Interviewer: How does a nanobody grip a surface where leucines, prolines and exposed backbone lie among charged side chains? That is the problem at this site on bacterial dolichyl-phosphate beta-D-mannosyltransferase.

The target: MTLIAPLKKLLSLTIIVPVYNEEECLVRFCDAMDPFLQQSPMPTQVLFVNDGSRDNSLQEIKKICKNKEAYNFISLDKNYGLSTAFKAGIDHAQSTYIGYIDSDLQTSPLDFLKFFPFLAEYQMVNGIRQKRKDTFVKKISSKIANSFRRRMIQDGIADTGCPLKIMDATYAKNVPFFTGMHRFLPALFQLQGGRVKQVPVQHFERLAGYSKYHLFNRLWGPLQDTFAFRWMRKRYIRYQIAEQQQKVILQPQHD

The starting nanobody: QWQLVESGGGLVQAGGSLRLSCTASGFELSDSYNGWYRQTAGNEREWVAFIGRGHPELYADSVEGRFTISRDNAKNTVYLQMNSLKPEDTAVYYCAARNAGEEGLPAMSYWGQGTPVTVSS

In silico complex, binder last:
């Protein structure tokens, strides 16, 4: 019987960037991302997840990926929404760490550099947006949502809405995904026994496009999801094996 | 068997210098991401300095300009040069290395035993 030695993997990072009808932003996004890619302390790639865009986003993505070695993409057959695009990115990332950033540059890719020291101790590092550049209504709505979440979920996280994150890929792939879950991602890491660190990052105004905030519509879905999470927390399964004997099905050594 | 062994700690007067060393055995530091951390009694461990497989080196705000992290891959050792030491730098200093784990497992962290540093006024 010949045992197969464990493969040694290098530490690596895949940054997931969901894209839906963002054709105007992609060149500026790459201009901001490339400096971070040059400075990253580990092999790093960007994985665009095209969520069924109707504009020229996919063609721009293909151009970028053809011309830039560090950029790759997957394209979904239709629009499924952010949580699905994020899950697809996580499922198809093959790195030891998974990062996340929005393409609209309301956060800076260079702030990822602040996160790497904490990966030795924490399974997820999440940004806290400093000096937010949102409208007054969005600032108040975010404070209300974060206060409610903190009271109901008790995850200790000040800003779960910050898009800038780096997480251990094994923990990320084990998250139970459902529509809307991205709002509970830190708490879902904590359910696995993971630790989450919060790091101050910059926040900028969206340069192009519009944003219509609908406070009423934002309350019903998150409320329902919050109670679903509390239900799941009470029933979440964790175990540790004390002893085991499981024989590995080995392939014959051919060479 | 993996092991990280710190050395170079001790008592030093304020304004003085120390160089901490951390030598790895059982794995290669060239394949890892290394950092120095410190801890005082009753507090959480605080990050001090970080070095990746290349650059950049990163430092906590409290030590920027005073501490320098470096690595000698031939000696499988990472260093922390601490200059202009202050009494608030008094702590137990830990070396850490982080490598990819076995397939399907989280990345692995290796920690040393710690080396105490005391800065007297």
């Amino acid at each position: 019987m010949t045992l197969i030695a464990p493969l040694k993997k290098l530490l690596s990072l895949t940054i997931i960037v969901p894209v839906y009808n963002e054709e105007e932003c992609l060149v500026r996004f790459c201009d901001a991302m490339d400096p971070f890619l040059q400075q990253s302390p580990m092999p790093t790639q960007v994985l665009f997840v095209n969520d069924g865009s109707r504009d020229n986003s996919l063609q721009e993505i293909k151009k970028i990926c053809k011309n830039k070695e560090a950029y790759n993409f997957i394209s979904l057959d239709k629009n499924y929404g952010l949580s699905t695009a994020f899950k697809a990115g996580i499922d198809h990332a093959q790195s030891t760490y998974i990062g996340y950033i929005d393409s609209d540059l309301q956060t800076s890719p260079l702030d990822f550099l602040k996160f790497f020291p904490f990966l030795a101790e924490y399974q997820m590092v999440n940004g806290i947006r400093q000096k937010r550049k949102d409208t007054f209504v969005k600032k108040i709505s975010s404070k209300i949502a974060n206060s409610f979440r903190r009271r109901m979920i008790q995850d200790g996280i000040a800003d779960t809405g910050c898009p800038l994150k780096i997480m251990d890929a094994t923990y990320a792939k084990n998250v139970p995904f459902f529509t809307g879950m991205h709002r509970f991602l830190p708490a879902l890491f904590q359910l696995q026994g993971g630790r989450v660190k919060q790091v101050p990052v910059q926040h900028f105004e969206r340069l192009a496009g519009y944003s219509k905030y609908h406070l009423f519509n934002r309350l019903w879905g998150p409320l329902q999801d919050t109670f679903a999470f509390r239900w799941m927390r009470k029933r979440y399964i964790r175990y540790q094996i004390a002893e085991q004997q499981q024989k590995v099905i080995l392939q014959p050594q051919h060479d | 068997q993996w092991q990280l062994v710190e050395s170079g700690g001790g008592l030093v007067q304020a304004g003085g210098s120390l160089r901490l060393s951390c030598t790895a055995s059982g794995f290669e530091l060239s394949d890892s991401y290394n950092g120095w951390y410190r801890q005082t009694a009753g507090n959480e461990r605080e990050w001090v300095a970080f070095i990746g497989r290349g650059h950049p080196e990163l430092y906590a705000d409290s030590v920027e300009g005073r501490f320098t992290i470096s690595r000698d891959n031939a000696k499988n050792t990472v260093y922390l040069q601490m200059n202009s030491l202050k009494p608030e730098d008094t702590a137990v200093y830990y070396c850490a290395a982080r490598n990819a784990g076995e397939e399907g497992l989280p990345a692995m962290s290796y920690w040393g035993q710690g080396t105490p540093v005391t800065v007297s006024s």

Designer: It must cover nonpolar patches while leaving polar groups satisfied. All structures and binding effects here are computed predictions, not measurements. Numbering is sequential along each chain, with no antibody scheme.

Interviewer: What does L to I at position 105, in the binder's CDR3 loop, do? L105's backbone hydrogen-bonds to target T170.

Designer: The candidate ranks lower, so the starting design remains the incumbent. No reliable pose emerges. Branching nearer the backbone may disturb the loop's shape.

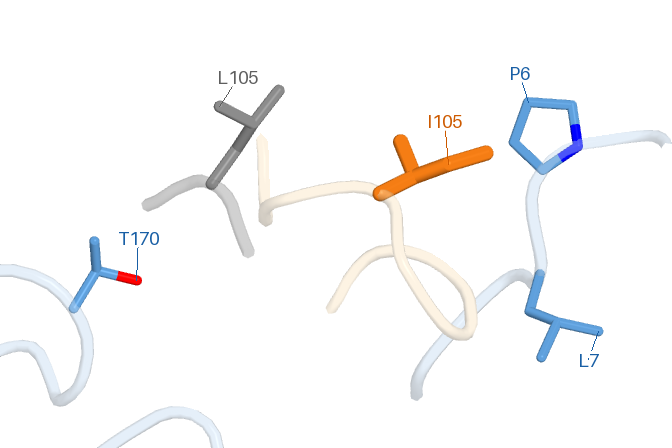
L to I at position 105, overlaid on the earlier pose near target L7 and T170, with the old side chain gray, the new orange and the target blue. Here and below, any dashes link polar atoms that lie close in one sampled model; the description keeps to bonds found in a majority of the models.

Interviewer: And R to G at position 98 with A to G at position 100? R98 hydrogen-bonds to target Y97, L119 and A120 and salt-bridges D168; A100 touches target K9 and L10.

Designer: That is a large predicted loss, with no convincing placement. Glycines probably sacrifice packing and loosen the loop.

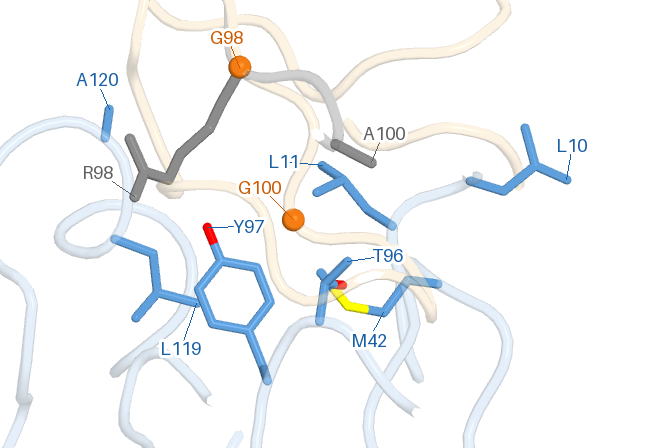
Glycines at positions 98 and 100, overlaid on the earlier pose near target L10, Y97 and L119.

Interviewer: Take E to Q at position 103 with S to V at position 109. E103 grazes target K9, and S109 hydrogen-bonds to target A120's backbone.

Designer: Binding is predicted to weaken sharply, and the pose is uncertain. Valine lacks serine's bonding hydroxyl, though either mutation could be responsible.

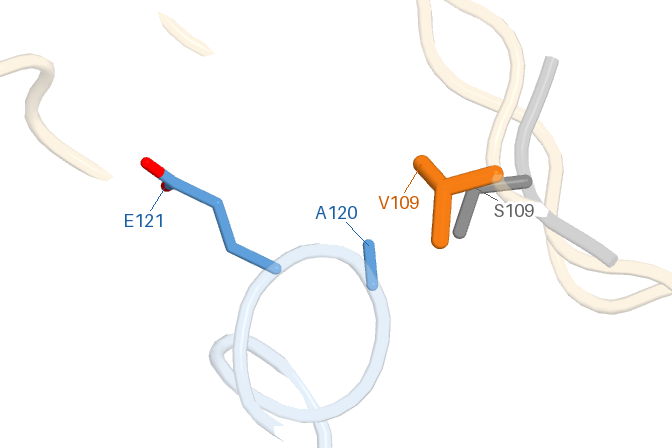
S to V at position 109, near target A120 and E121.

Interviewer: What about G to V at position 52 and G to S at position 104? G52 brushes target P41, and G104 target K9 and T170.

Designer: The pair ranks far lower and finds no dependable pose. Either glycine may permit a bend that other residues resist.

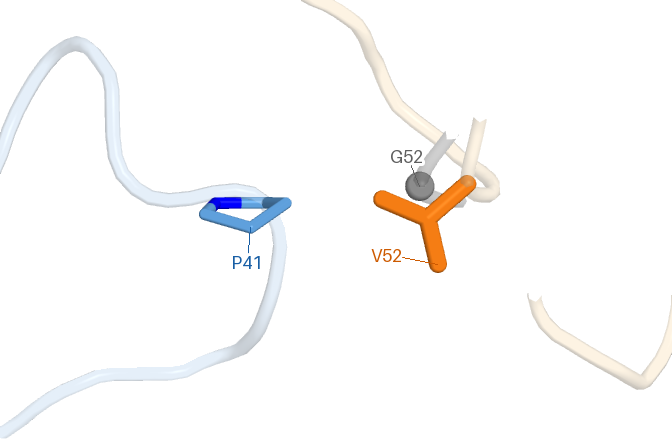
G to V at position 52, beside target P41.

Interviewer: Consider R to L at position 53, in CDR2, with S to T at position 109. R53 skims target L10 and P41; S109 bonds to target A120.

Designer: A predicted gain makes this the incumbent. L53 forms a backbone-to-backbone hydrogen bond with target P41, while T109 keeps serine's bond and adds packing against target A120, plausibly through its methyl group. Either could help.

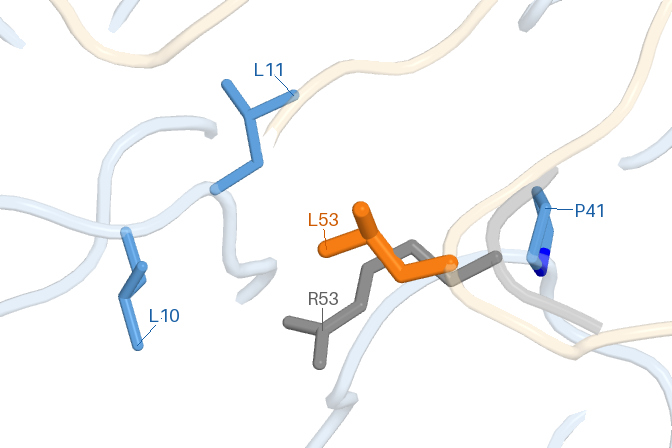
R to L at position 53, near target L10, L11 and P41.

Interviewer: And H to N at position 55 with A to F at position 100? H55 contacts target S40 and P41. A100 lies against target K9, L10 and L11, its backbone bonding to K9.

Designer: This is less likely to bind, by the model. N55 keeps a hydrogen bond to target S40. F100 reaches target T96 and Y97, but binder A107 loses its backbone bond to target D168, suggesting that the ring displaces CDR3.

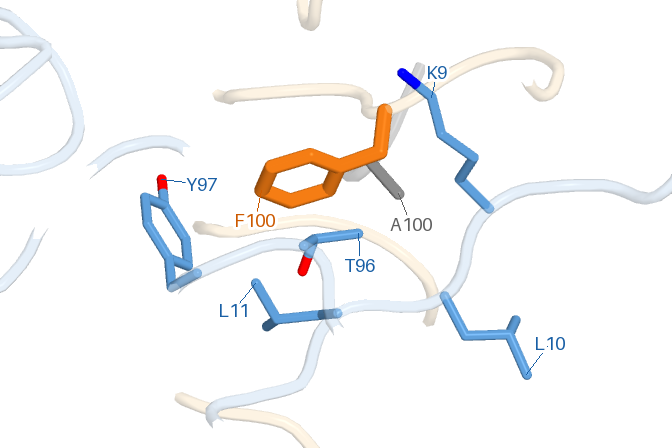
A to F at position 100, near target K9, L11, T96 and Y97.

Interviewer: How about G to T at position 104 with L to K at position 105? G104 grazes target T170; L105's backbone bonds to target K9 and T170.

Designer: They are predicted to diminish binding. Neither new residue holds a contact, and binder P106 leaves target T170 and Y171. This stretch seems to peel away.

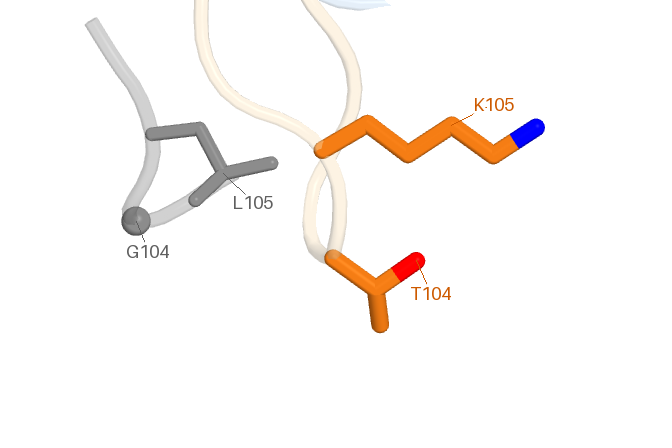
G to T at position 104 and L to K at position 105, with the old binder overlaid on the new pose and no target residue close enough to draw.

Interviewer: Take E to N at position 102 with L to F at position 105. E102 brushes target K9; L105 has those same backbone bonds.

Designer: The candidate ranks lower. N102 only skims target L7, K8 and K9, F105 makes no lasting contact, and binder P106 again lets go. Leucine may support the loop's shape.

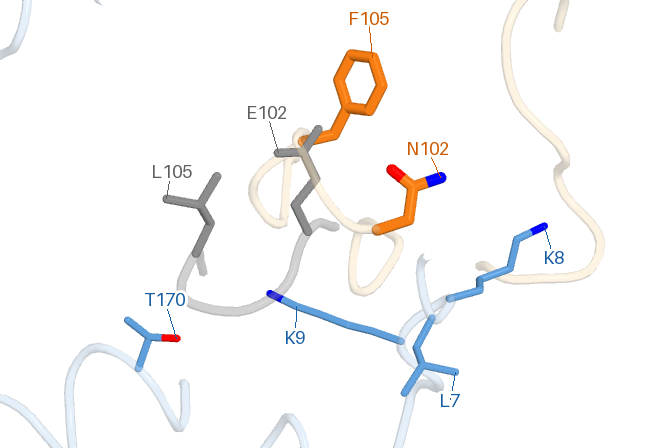
E to N at position 102 and L to F at position 105, near target K9 and T170.

Interviewer: What of A to Y at position 100, where alanine sits against target K9, L10 and L11?

Designer: The predicted loss is large, and no trustworthy pose remains. Tyrosine is probably too bulky here.

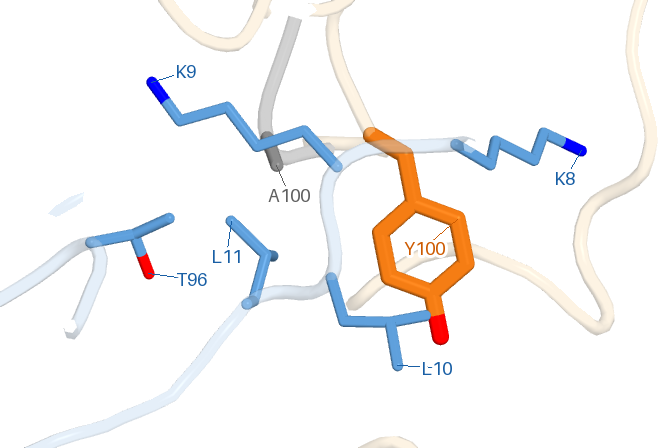
A to Y at position 100, near target K9, L10 and L11.

Interviewer: And T to F at position 109? Threonine bonds to and rests against target A120.

Designer: It ranks far lower, without a settled pose. Phenylalanine removes the hydroxyl and likely crowds the target helix.

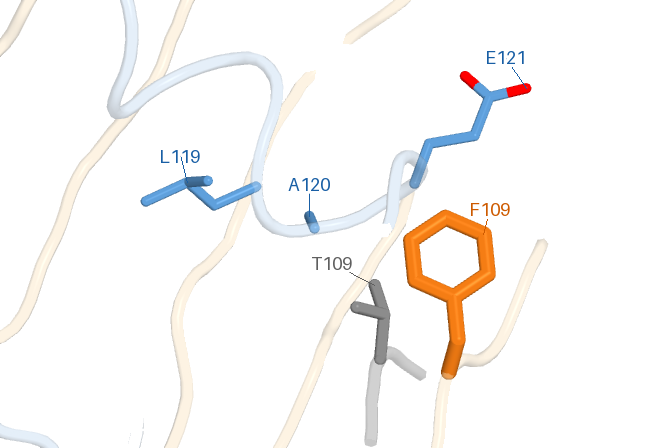
T to F at position 109, near target L119, A120 and E121.

Interviewer: What about R to I at position 98? Arginine now hydrogen-bonds to target Y97 and L119, and lies against L119 and A120.

Designer: It is predicted to strengthen binding and is carried forward. I98 retains that packing without the hydrogen bonds. Perhaps those bonds fail to repay the cost of stripping water from arginine's charge.

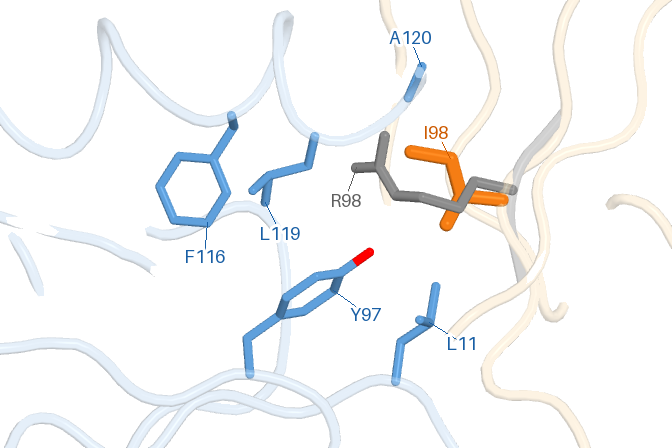
R to I at position 98, near target Y97, L119 and A120.

Interviewer: Consider I to L at position 98 with G to K at position 104. I98 touches target L119 and A120; G104 grazes target T170.

Designer: By the model, this is much less likely to bind. L98 keeps those partners, but K104 holds nothing, the pose shifts, and binder L105 loses its backbone bonds. Losing glycine may be the cause, though leucine's shape could contribute.

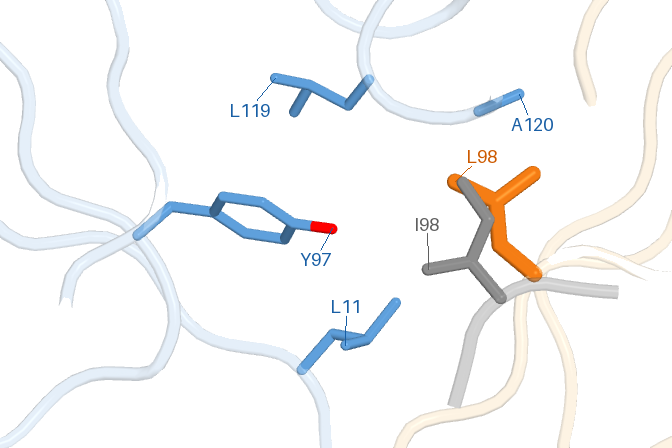
I to L at position 98, near target L11, L119 and A120.

Interviewer: And P to Q at position 56 with N to I at position 99? P56 has no stable contact; N99 brushes target L11.

Designer: The ranking is essentially unchanged, so the incumbent stays. Q56 meets target P41 and I99 still only brushes target L11. Added packing may offset binder L105's lost bond to target K9.

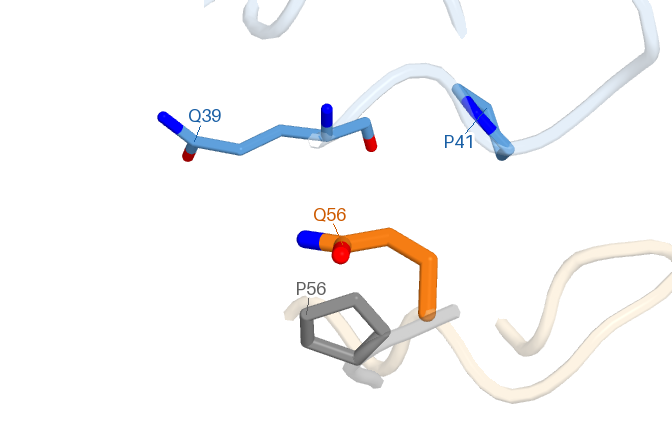
P to Q at position 56, near target Q39 and P41.

Interviewer: What does A to P at position 107 do? Alanine touches target Y97, and its backbone bonds to target D168.

Designer: It ranks about level and is not kept. P107 rests against target L11 and Y97 but has no backbone hydrogen to donate, apparently an even trade.

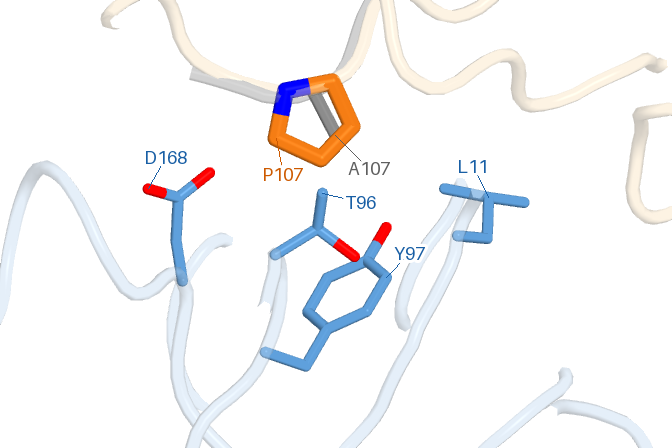
A to P at position 107, near target L11, Y97 and D168.

Interviewer: Take Y to I at position 33, in CDR1, with A to V at position 100. Y33 contacts target P41 and F116, bonding to the latter's backbone; A100 meets target K9, L10 and L11.

Designer: Together they are predicted to boost binding, and both are kept. I33 touches target L11, V100 retains alanine's packing partners without its backbone bond, and binder L53 and P56 gain contact with target M42 and P41, respectively. A closer nonpolar fit is plausible, but neither mutation earns the credit alone.

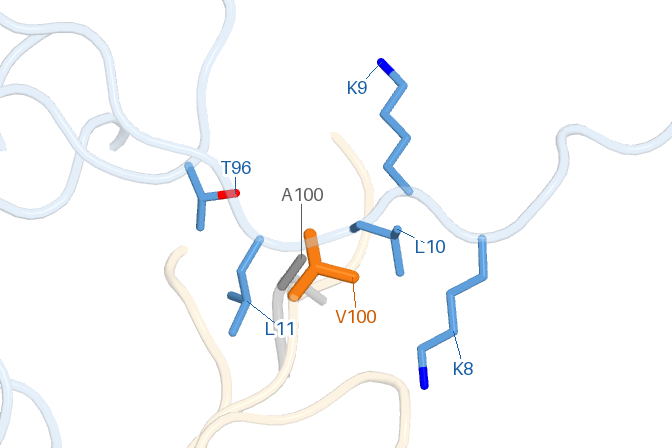
A to V at position 100, near target K9, L10 and L11.

Interviewer: And M to V at position 108, where methionine has no persistent target contact?

Designer: Predicted binding holds about steady, and methionine stays. Valine also makes no regular contact, which may explain the indifference.

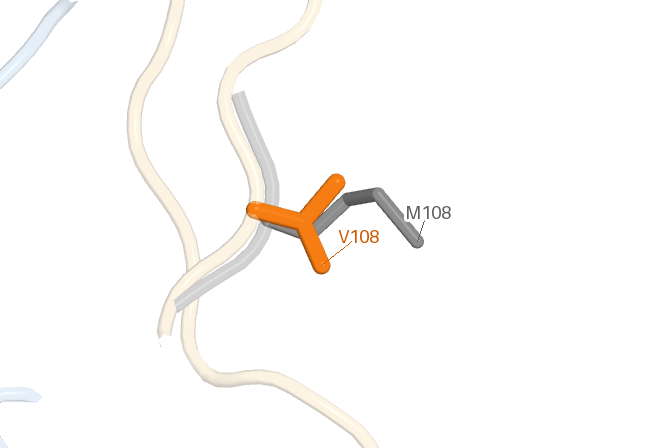
M to V at position 108, with no target residue close enough to draw.

Interviewer: Which design is best overall?

Designer: The incumbent carrying I33, L53, I98, V100 and T109, which ranks far higher than the start and has a confidently predicted interface.

Its sequence: QWQLVESGGGLVQAGGSLRLSCTASGFELSDSINGWYRQTAGNEREWVAFIGLGHPELYADSVEGRFTISRDNAKNTVYLQMNSLKPEDTAVYYCAAINVGEEGLPAMTYWGQGTPVTVSS

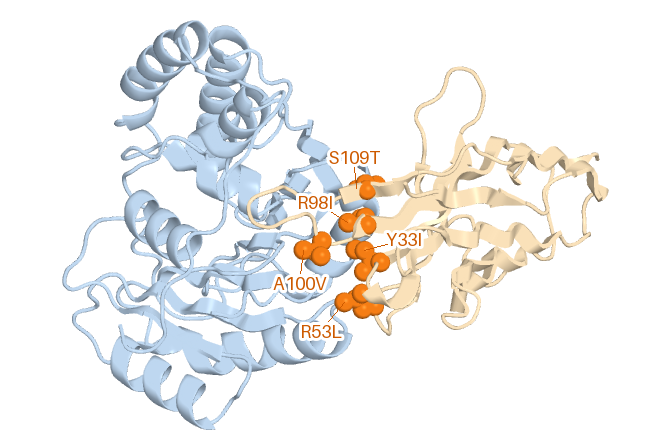
The final complex, with the target pale blue, the binder pale orange and side chains that differ from the start as orange spheres.

Interviewer: What does this target want from a binder?

Designer: The predictions favor medium-sized aliphatic side chains: I33 and V100 against target L11, I98 against target L119 and A120, and L53 beside target P41 and M42. Binder Y37, W47 and F50 gather aromatic rings around target P117, while binder W111 covers target A120 and E121. Position 109 appears to suit a small side chain with a hydroxyl.

They also favor keeping binder G104, L105 and P106, in the stretch whose backbone bonds to target T170 and D168. They disfavor aromatic rings at binder positions 100 and 109, and glycines together at 98 and 100. Every replacement of G104 or L105 ranks lower, although G104 never changes alone, so its role is less certain.